Engineer: A tryptophan on a target helix, flanked by cysteine-bearing loops, marks this site on the Arabidopsis thaliana E3 ubiquitin-protein ligase makorin (MKRN).

The target is: MSDRILCKFFVHGSCLKGENCEFSHDSKDPPNNVCTFYQKRICLYGSRCRYDHVRAASNLPLSSDSESLDRSISTTPSRHLQQQGDNNDGDKSSNVYCIHPREYPICSFAAAGDCPRGNQCPHMHGDLCNTCGKKCLHPFRPEEREEHTKECEKKQKHIEALKQSQDIECSVCLDRILSKATPGERKFGLLTECDHPFCIQCIRNWRSSAPVSGMDVNSTLRACPICRKLSYFVVPSVVWYSSPEEKKEIIDIYKAKLRSIDCKHFNFGNGNCPFGASCFYKHAYSDGHLEEVVLRHLGSQEGETVITDSIRLSEFLGGLQIF

The starting 82-residue minibinder is: SKVKIVVTVEGDPEELKRIAVSLRVTARADMLKVEVTIETDGTTITVKVEGSPQEVYWFRILLEIQANTYGAQVTVVEIEVE

Predicted complex (target, then binder):
């Protein structure tokens, strides 16, 4: 492998290998202009190849319909030249490498949103991403196109969710939740069983209010202050949702974060968690295996979680911050 | 049985305007079976609440949260149980 051959991806600012590149990132090193694979009759790129398709001095560079953004190469006329099935001595090793279309870089300036050379740029510009408006979609790397499209749409959805969340007011204090002074205060407290918005502080204060002597039945419930529907957990979020699907996604992301943390009430099997299968924390034994869900559904229907069998929630839920 | 309480909320006049709006919204909640009278005087809001013990307690907790959000002081000045 030659370390003295210039990397064409480096020249275009798009080398994905960086310091691990097998080609030179020194612009003074010579490019390799002749395609070895073509001379061995195994180049599959035809007129889109980065390197010159030269038979033993028999034809000028091949010319064909140019579909490449590398117009300086692909616009060279070739008659046919293509004589093609031509005899090429495959015994001979060459320093020339043929770049597959997937490895051909796109212009990094166009991919960042602004190419100073515009339509006169000699480098391939990516396809336009309709979401961000940048020419960053590589024509021959569908996996990168898909990944960018997913991430770009996700980012746009988040920006739109933030815009829609700006005017949402807490059902208790009536303040705009995202206008509060600190980042910790600028959070919604979602209830799984209803859609009433709360700032995280108001709903936590509601849930932590102690019942007065004489025990108020309503104070033993995880009830929404507005509609009285029971929700076992409060889910913090920096955005509000506009659909049930978005709400579920917010809840599932939060559950996933908490499942990496051992539940202190389960205590590696030595304790009893009041939330059973509805608990968002990890229920793992000391050897690392997870608790079987069936054990947590005593006396309940399939898949349904039953937390209590006649105990008071306030007596059992100390430390969970769901008052 | 019925419970009637009189609660005063004292604080900064600008913050009391916000608290009064919150209290009036809470007082109109369909799920909350209370009779509420709210009077505002510069630095003081006077709230009279009547209903079952559970409903009055429910309202009082919301009132305390709303007042505490803006640093206002809540005092229960009268309690009458029938």

How do they meet?

Analyst: Every structure and binding change here is a computed prediction, not an observation. The binder's second helix lays W58, I61, L62 and I65 against that tryptophan, W206, while E55 forms a salt bridge with target R228. Its first helix covers target L174. Any residue numbered above 82 is the target's.

Engineer: What happens to affinity when I65→Y goes into the second helix?

Analyst: Predicted affinity falls sharply. I65 nestles among target V172, C202, N205 and W206, whereas the tyrosine mutant has no reliable bound arrangement. The ring is probably too bulky for that space.

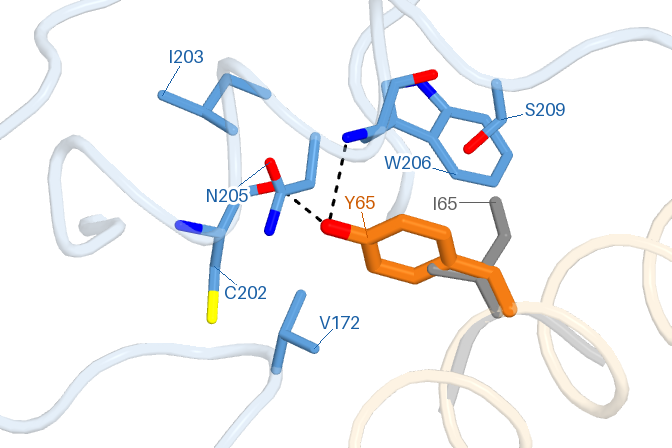
I65→Y near target V172, C202, N205 and W206, with the old binder laid onto the new pose, the old side chain gray, the new orange and target residues blue. Here and below, any dashes link polar atoms that lie close in one sampled model; the discussion ignores those that don't recur across predictions.

Engineer: Is the I61→M mutant worse at binding than the starting design?

Analyst: No, it is predicted to be better, and becomes the current lead. On the second helix, isoleucine touches target W206 and S209, while methionine keeps only W206. A flexible, unbranched chain may settle more comfortably against the ring, but the contacts alone don't explain the gain.

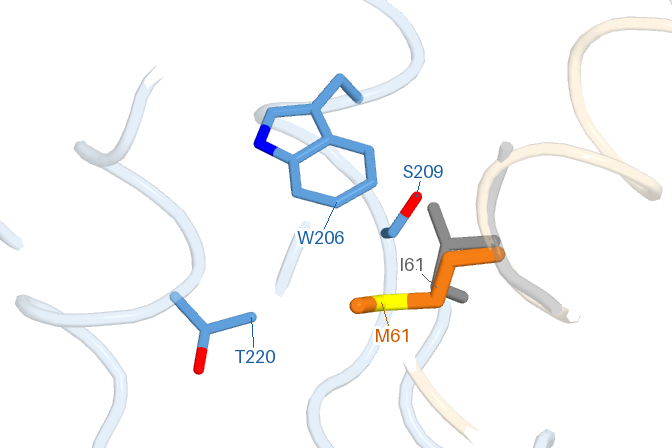
I61→M beside target W206, S209 and T220.

Engineer: Tell me whether adding V21→L and I65→A raises binding.

Analyst: It doesn't; it greatly lowers predicted binding, and no dependable complex emerges. V21, on the first helix, only grazes target L174. Alanine would leave much of I65's space by V172 and W206 empty, which seems the likelier cause, though the substitutions aren't separated.

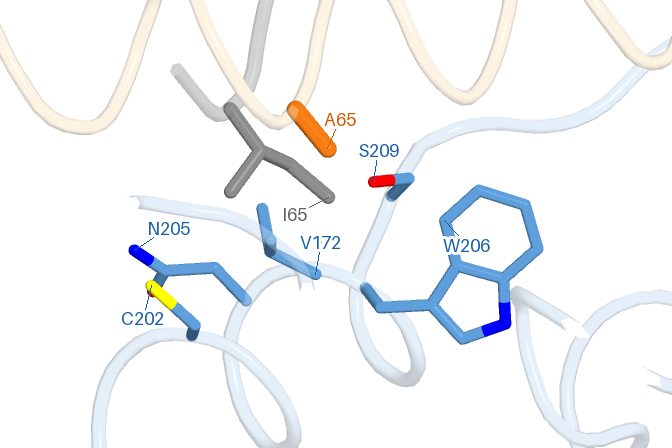
I65→A among target V172, C202, N205 and W206.

Engineer: How does affinity respond to Y57→K with W58→Y?

Analyst: It drops steeply in the prediction, leaving the binder's placement uncertain. In the current lead, Y57 hydrogen-bonds to the backbone of target A210 and rests against P211, V212 and M215. W58 bonds to the P225 backbone and also touches W206, T220 and R228. Replacing both second-helix rings probably sacrifices too much fitted surface.

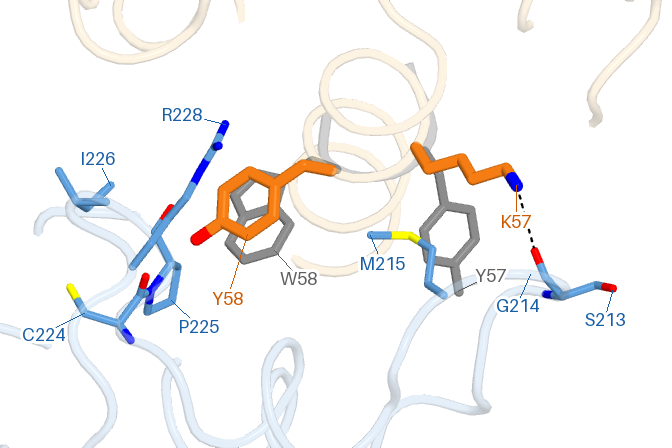
Y57→K and W58→Y near target M215, P225 and R228.

Engineer: Is a mutant with I65→L and Q66→I worse than the current lead?

Analyst: No, its computed binding is better, and both substitutions carry forward. L65 keeps target V172, N205 and W206 but lets go of C202. I66 only brushes V172, giving up glutamine's hydrogen bond to that backbone. Binder S22 switches its backbone partner from C173 to V172, W58 gains M215 and M61 gains P211, while Y57 loses its A210 bond and L62 leaves V172. The interface seems to resettle, and neither substitution can take sole credit.

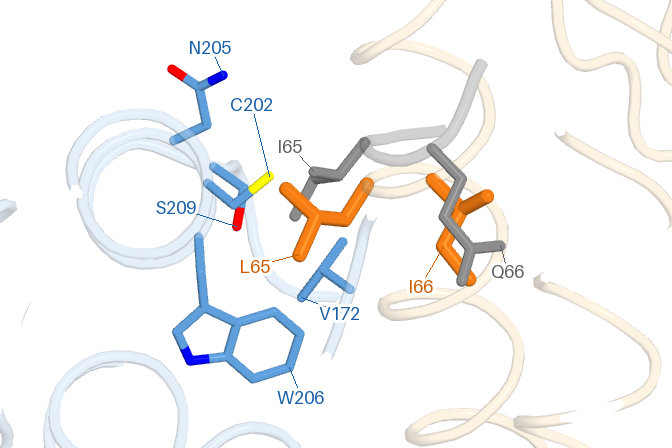
I65→L and Q66→I beside target V172, C202, N205 and W206.

Engineer: Does L62→V with L65→I raise binding?

Analyst: It doesn't; modelled binding is far weaker, with no trustworthy pose. L62 lies against target W206 and P225, and L65 also meets W206. Both replacements branch close to the backbone, which may fit poorly here. Isoleucine at 65 is tolerated in earlier designs, so the shorter valine or the combination is suspect.

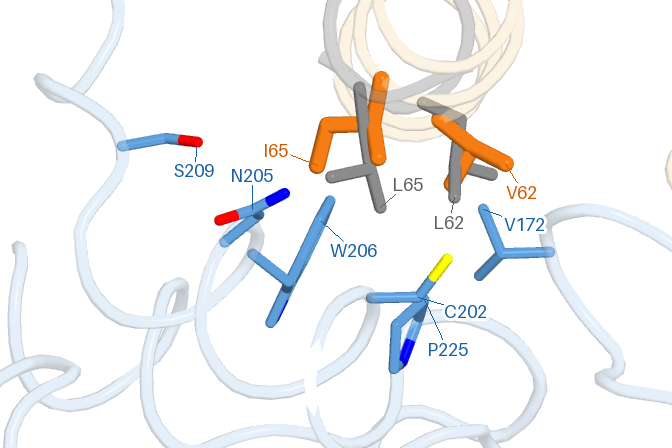
L62→V and L65→I near target V172, W206 and P225.

Engineer: What happens to affinity with D30→T and I66→V?

Analyst: Predicted affinity falls. D30, on the first helix, has no steady partner, while threonine reaches target I226, as binder T26 now does. Position 66 skims V172 either way. However, the E55 salt bridge to R228 disappears, M61 leaves M215 and L62 leaves W206. Those losses may outweigh the new packing.

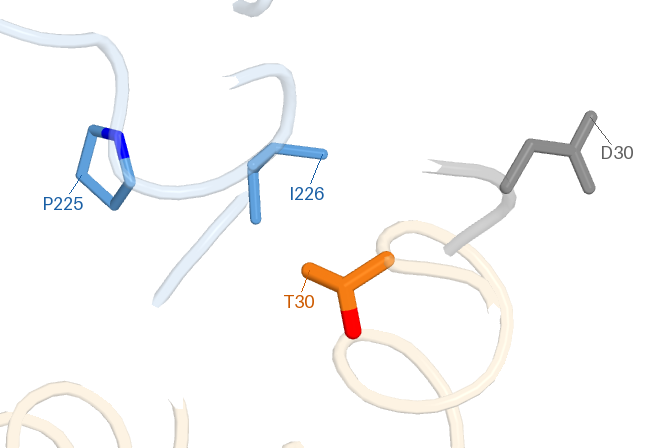
D30→T by target P225 and I226, with the old binder laid onto the new pose.

Engineer: Is D30→T paired with M61→L worse than the current lead?

Analyst: Yes, it is predicted to bind less well. T30 again meets target I226. But M61 in the current lead spans W206, P211, V212, M215 and T220, and leucine retains only W206. Neighbouring Y57, W58 and L62 also shed contacts. Methionine's reach plausibly suits this nonpolar patch, though threonine may share the blame.

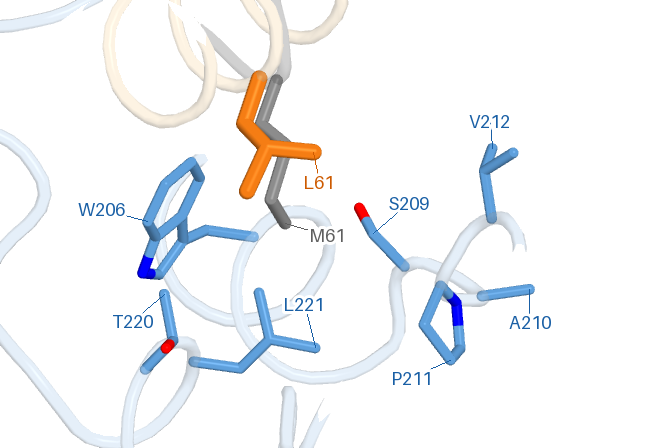
M61→L among target W206, P211, V212 and T220.

Engineer: Say whether T69→N raises binding.

Analyst: It doesn't; computed binding is about flat, so T69 stays. This second-helix threonine lightly touches target C173 and C202. Asparagine adds equally glancing contacts with V172 and N205, suggesting a rim position where either small polar side chain serves.

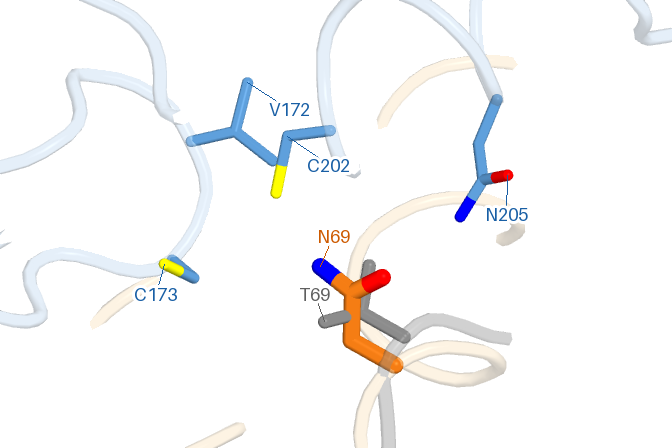
T69→N near target V172, C173, C202 and N205.

Engineer: What do V21→H and D30→A, both in the first helix, do to affinity?

Analyst: Predicted affinity rises, making this mutant the current lead. Histidine, like valine, only grazes target L174. Alanine sits against I226, where aspartate has no lasting contact, and binder T26 gains a hydrogen bond to the S171 backbone, although L62 loses W206. Trading a charge for a methyl group beside nonpolar I226 could help, but histidine's share is unresolved.

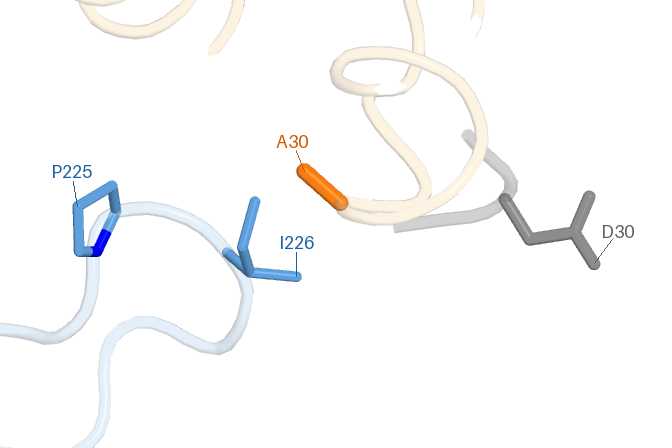
D30→A by target P225 and I226, with the old binder laid onto the new pose.

Engineer: Is the mutant combining A30→W and L62→V a worse binder?

Analyst: Yes, far worse by prediction, and it finds no convincing position on the target. Tryptophan may crowd I226 where alanine fits, and valine may fall short of P225, which L62 touches. Both mutants containing L62→V fare badly, but neither isolates it.

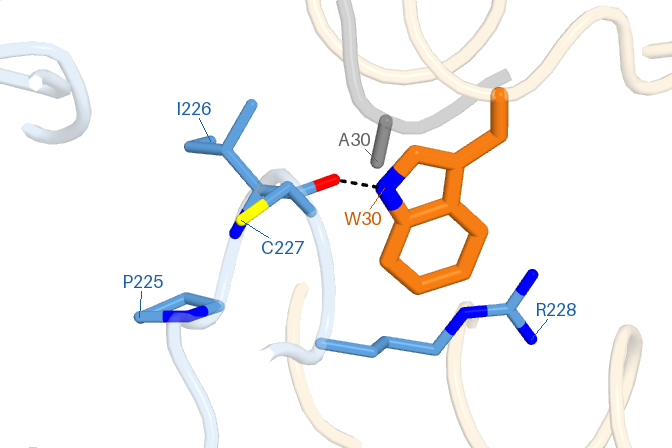
A30→W beside target P225, I226, C227 and R228.

Engineer: Does W58→Y together with L65→M raise binding?

Analyst: It doesn't; expected binding is much lower. Tyrosine keeps most of tryptophan's partners, including the bond to the target's P225 backbone, and adds a bond to the C224 backbone, but loses A223. M65 keeps V172 and W206 while dropping N205. Elsewhere, packing is both gained and lost. These modest shifts don't account for so large a fall.

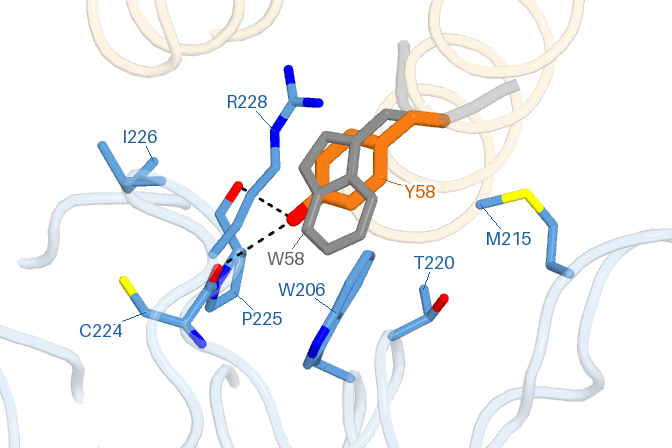
W58→Y among target W206, M215, C224, P225 and R228.

Engineer: Where does affinity go with H21→V and L65→R?

Analyst: Far down, in the prediction, with no credible docking. Position 21 merely returns to the valine of earlier leads, at the edge of target L174. Arginine is therefore the likelier problem, bringing a long, charged chain to where leucine tucks against V172, N205 and W206.

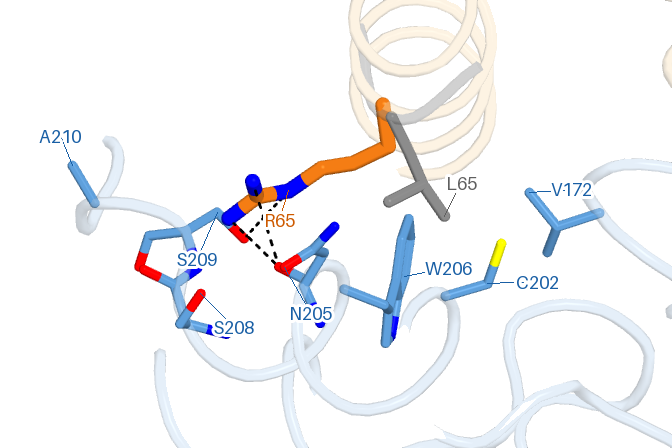
L65→R near target V172, C202, N205 and W206.

Engineer: Is the L32→Q mutant worse than the current lead?

Analyst: No, predicted binding is roughly equivalent, and L32 stays. This binder loop residue just brushes target R228, and glutamine has no stable contact. The A30 backbone gains a hydrogen bond to R228 while T26 loses its bond to S171, so the surrounding changes may cancel.

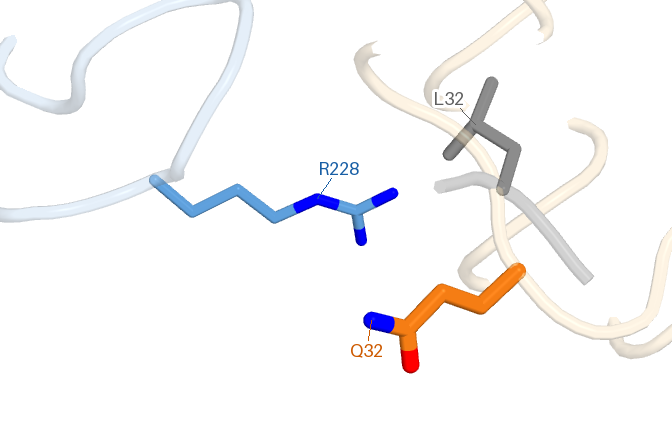
L32→Q beside target R228.

Engineer: Which design ranks best overall?

Analyst: The one carrying V21→H, D30→A, I61→M, I65→L and Q66→I. It is predicted to bind far better than the start, with a confidently modelled interface.

Its sequence is: SKVKIVVTVEGDPEELKRIAHSLRVTARAAMLKVEVTIETDGTTITVKVEGSPQEVYWFRMLLELIANTYGAQVTVVEIEVE

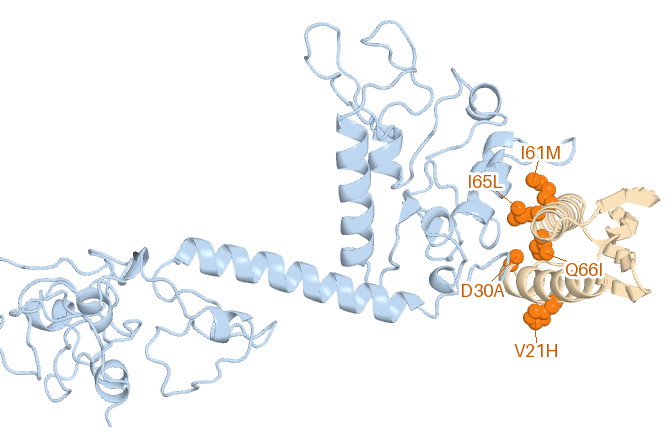
The whole final complex, with the target pale blue, the binder pale orange and side chains that differ from the start as orange spheres.

Engineer: So what does this target want from a binder?

Analyst: The predictions favor a closely fitted nonpolar helix face around target W206. That means tryptophan at 58, which also bonds to the P225 backbone, flexible methionine at 61, and leucine at 65 against V172. Alongside, Y57 covers target V212 and M215, L62 meets P225, and E55 pairs with R228. On the first helix, they favor small alanine at 30 beside I226, with V25 against L174. Binder S22, T26 and Y70 supply hydrogen bonds to the target backbone from S171 to C173, while positions 32 and 69 show some tolerance.

The clearest thing to avoid is tyrosine at 65. The predictions also disfavor alanine or arginine there, replacing the rings at 57 and 58, leucine at 61, valine at 62, and threonine or tryptophan at 30, though those warnings all rest on paired substitutions.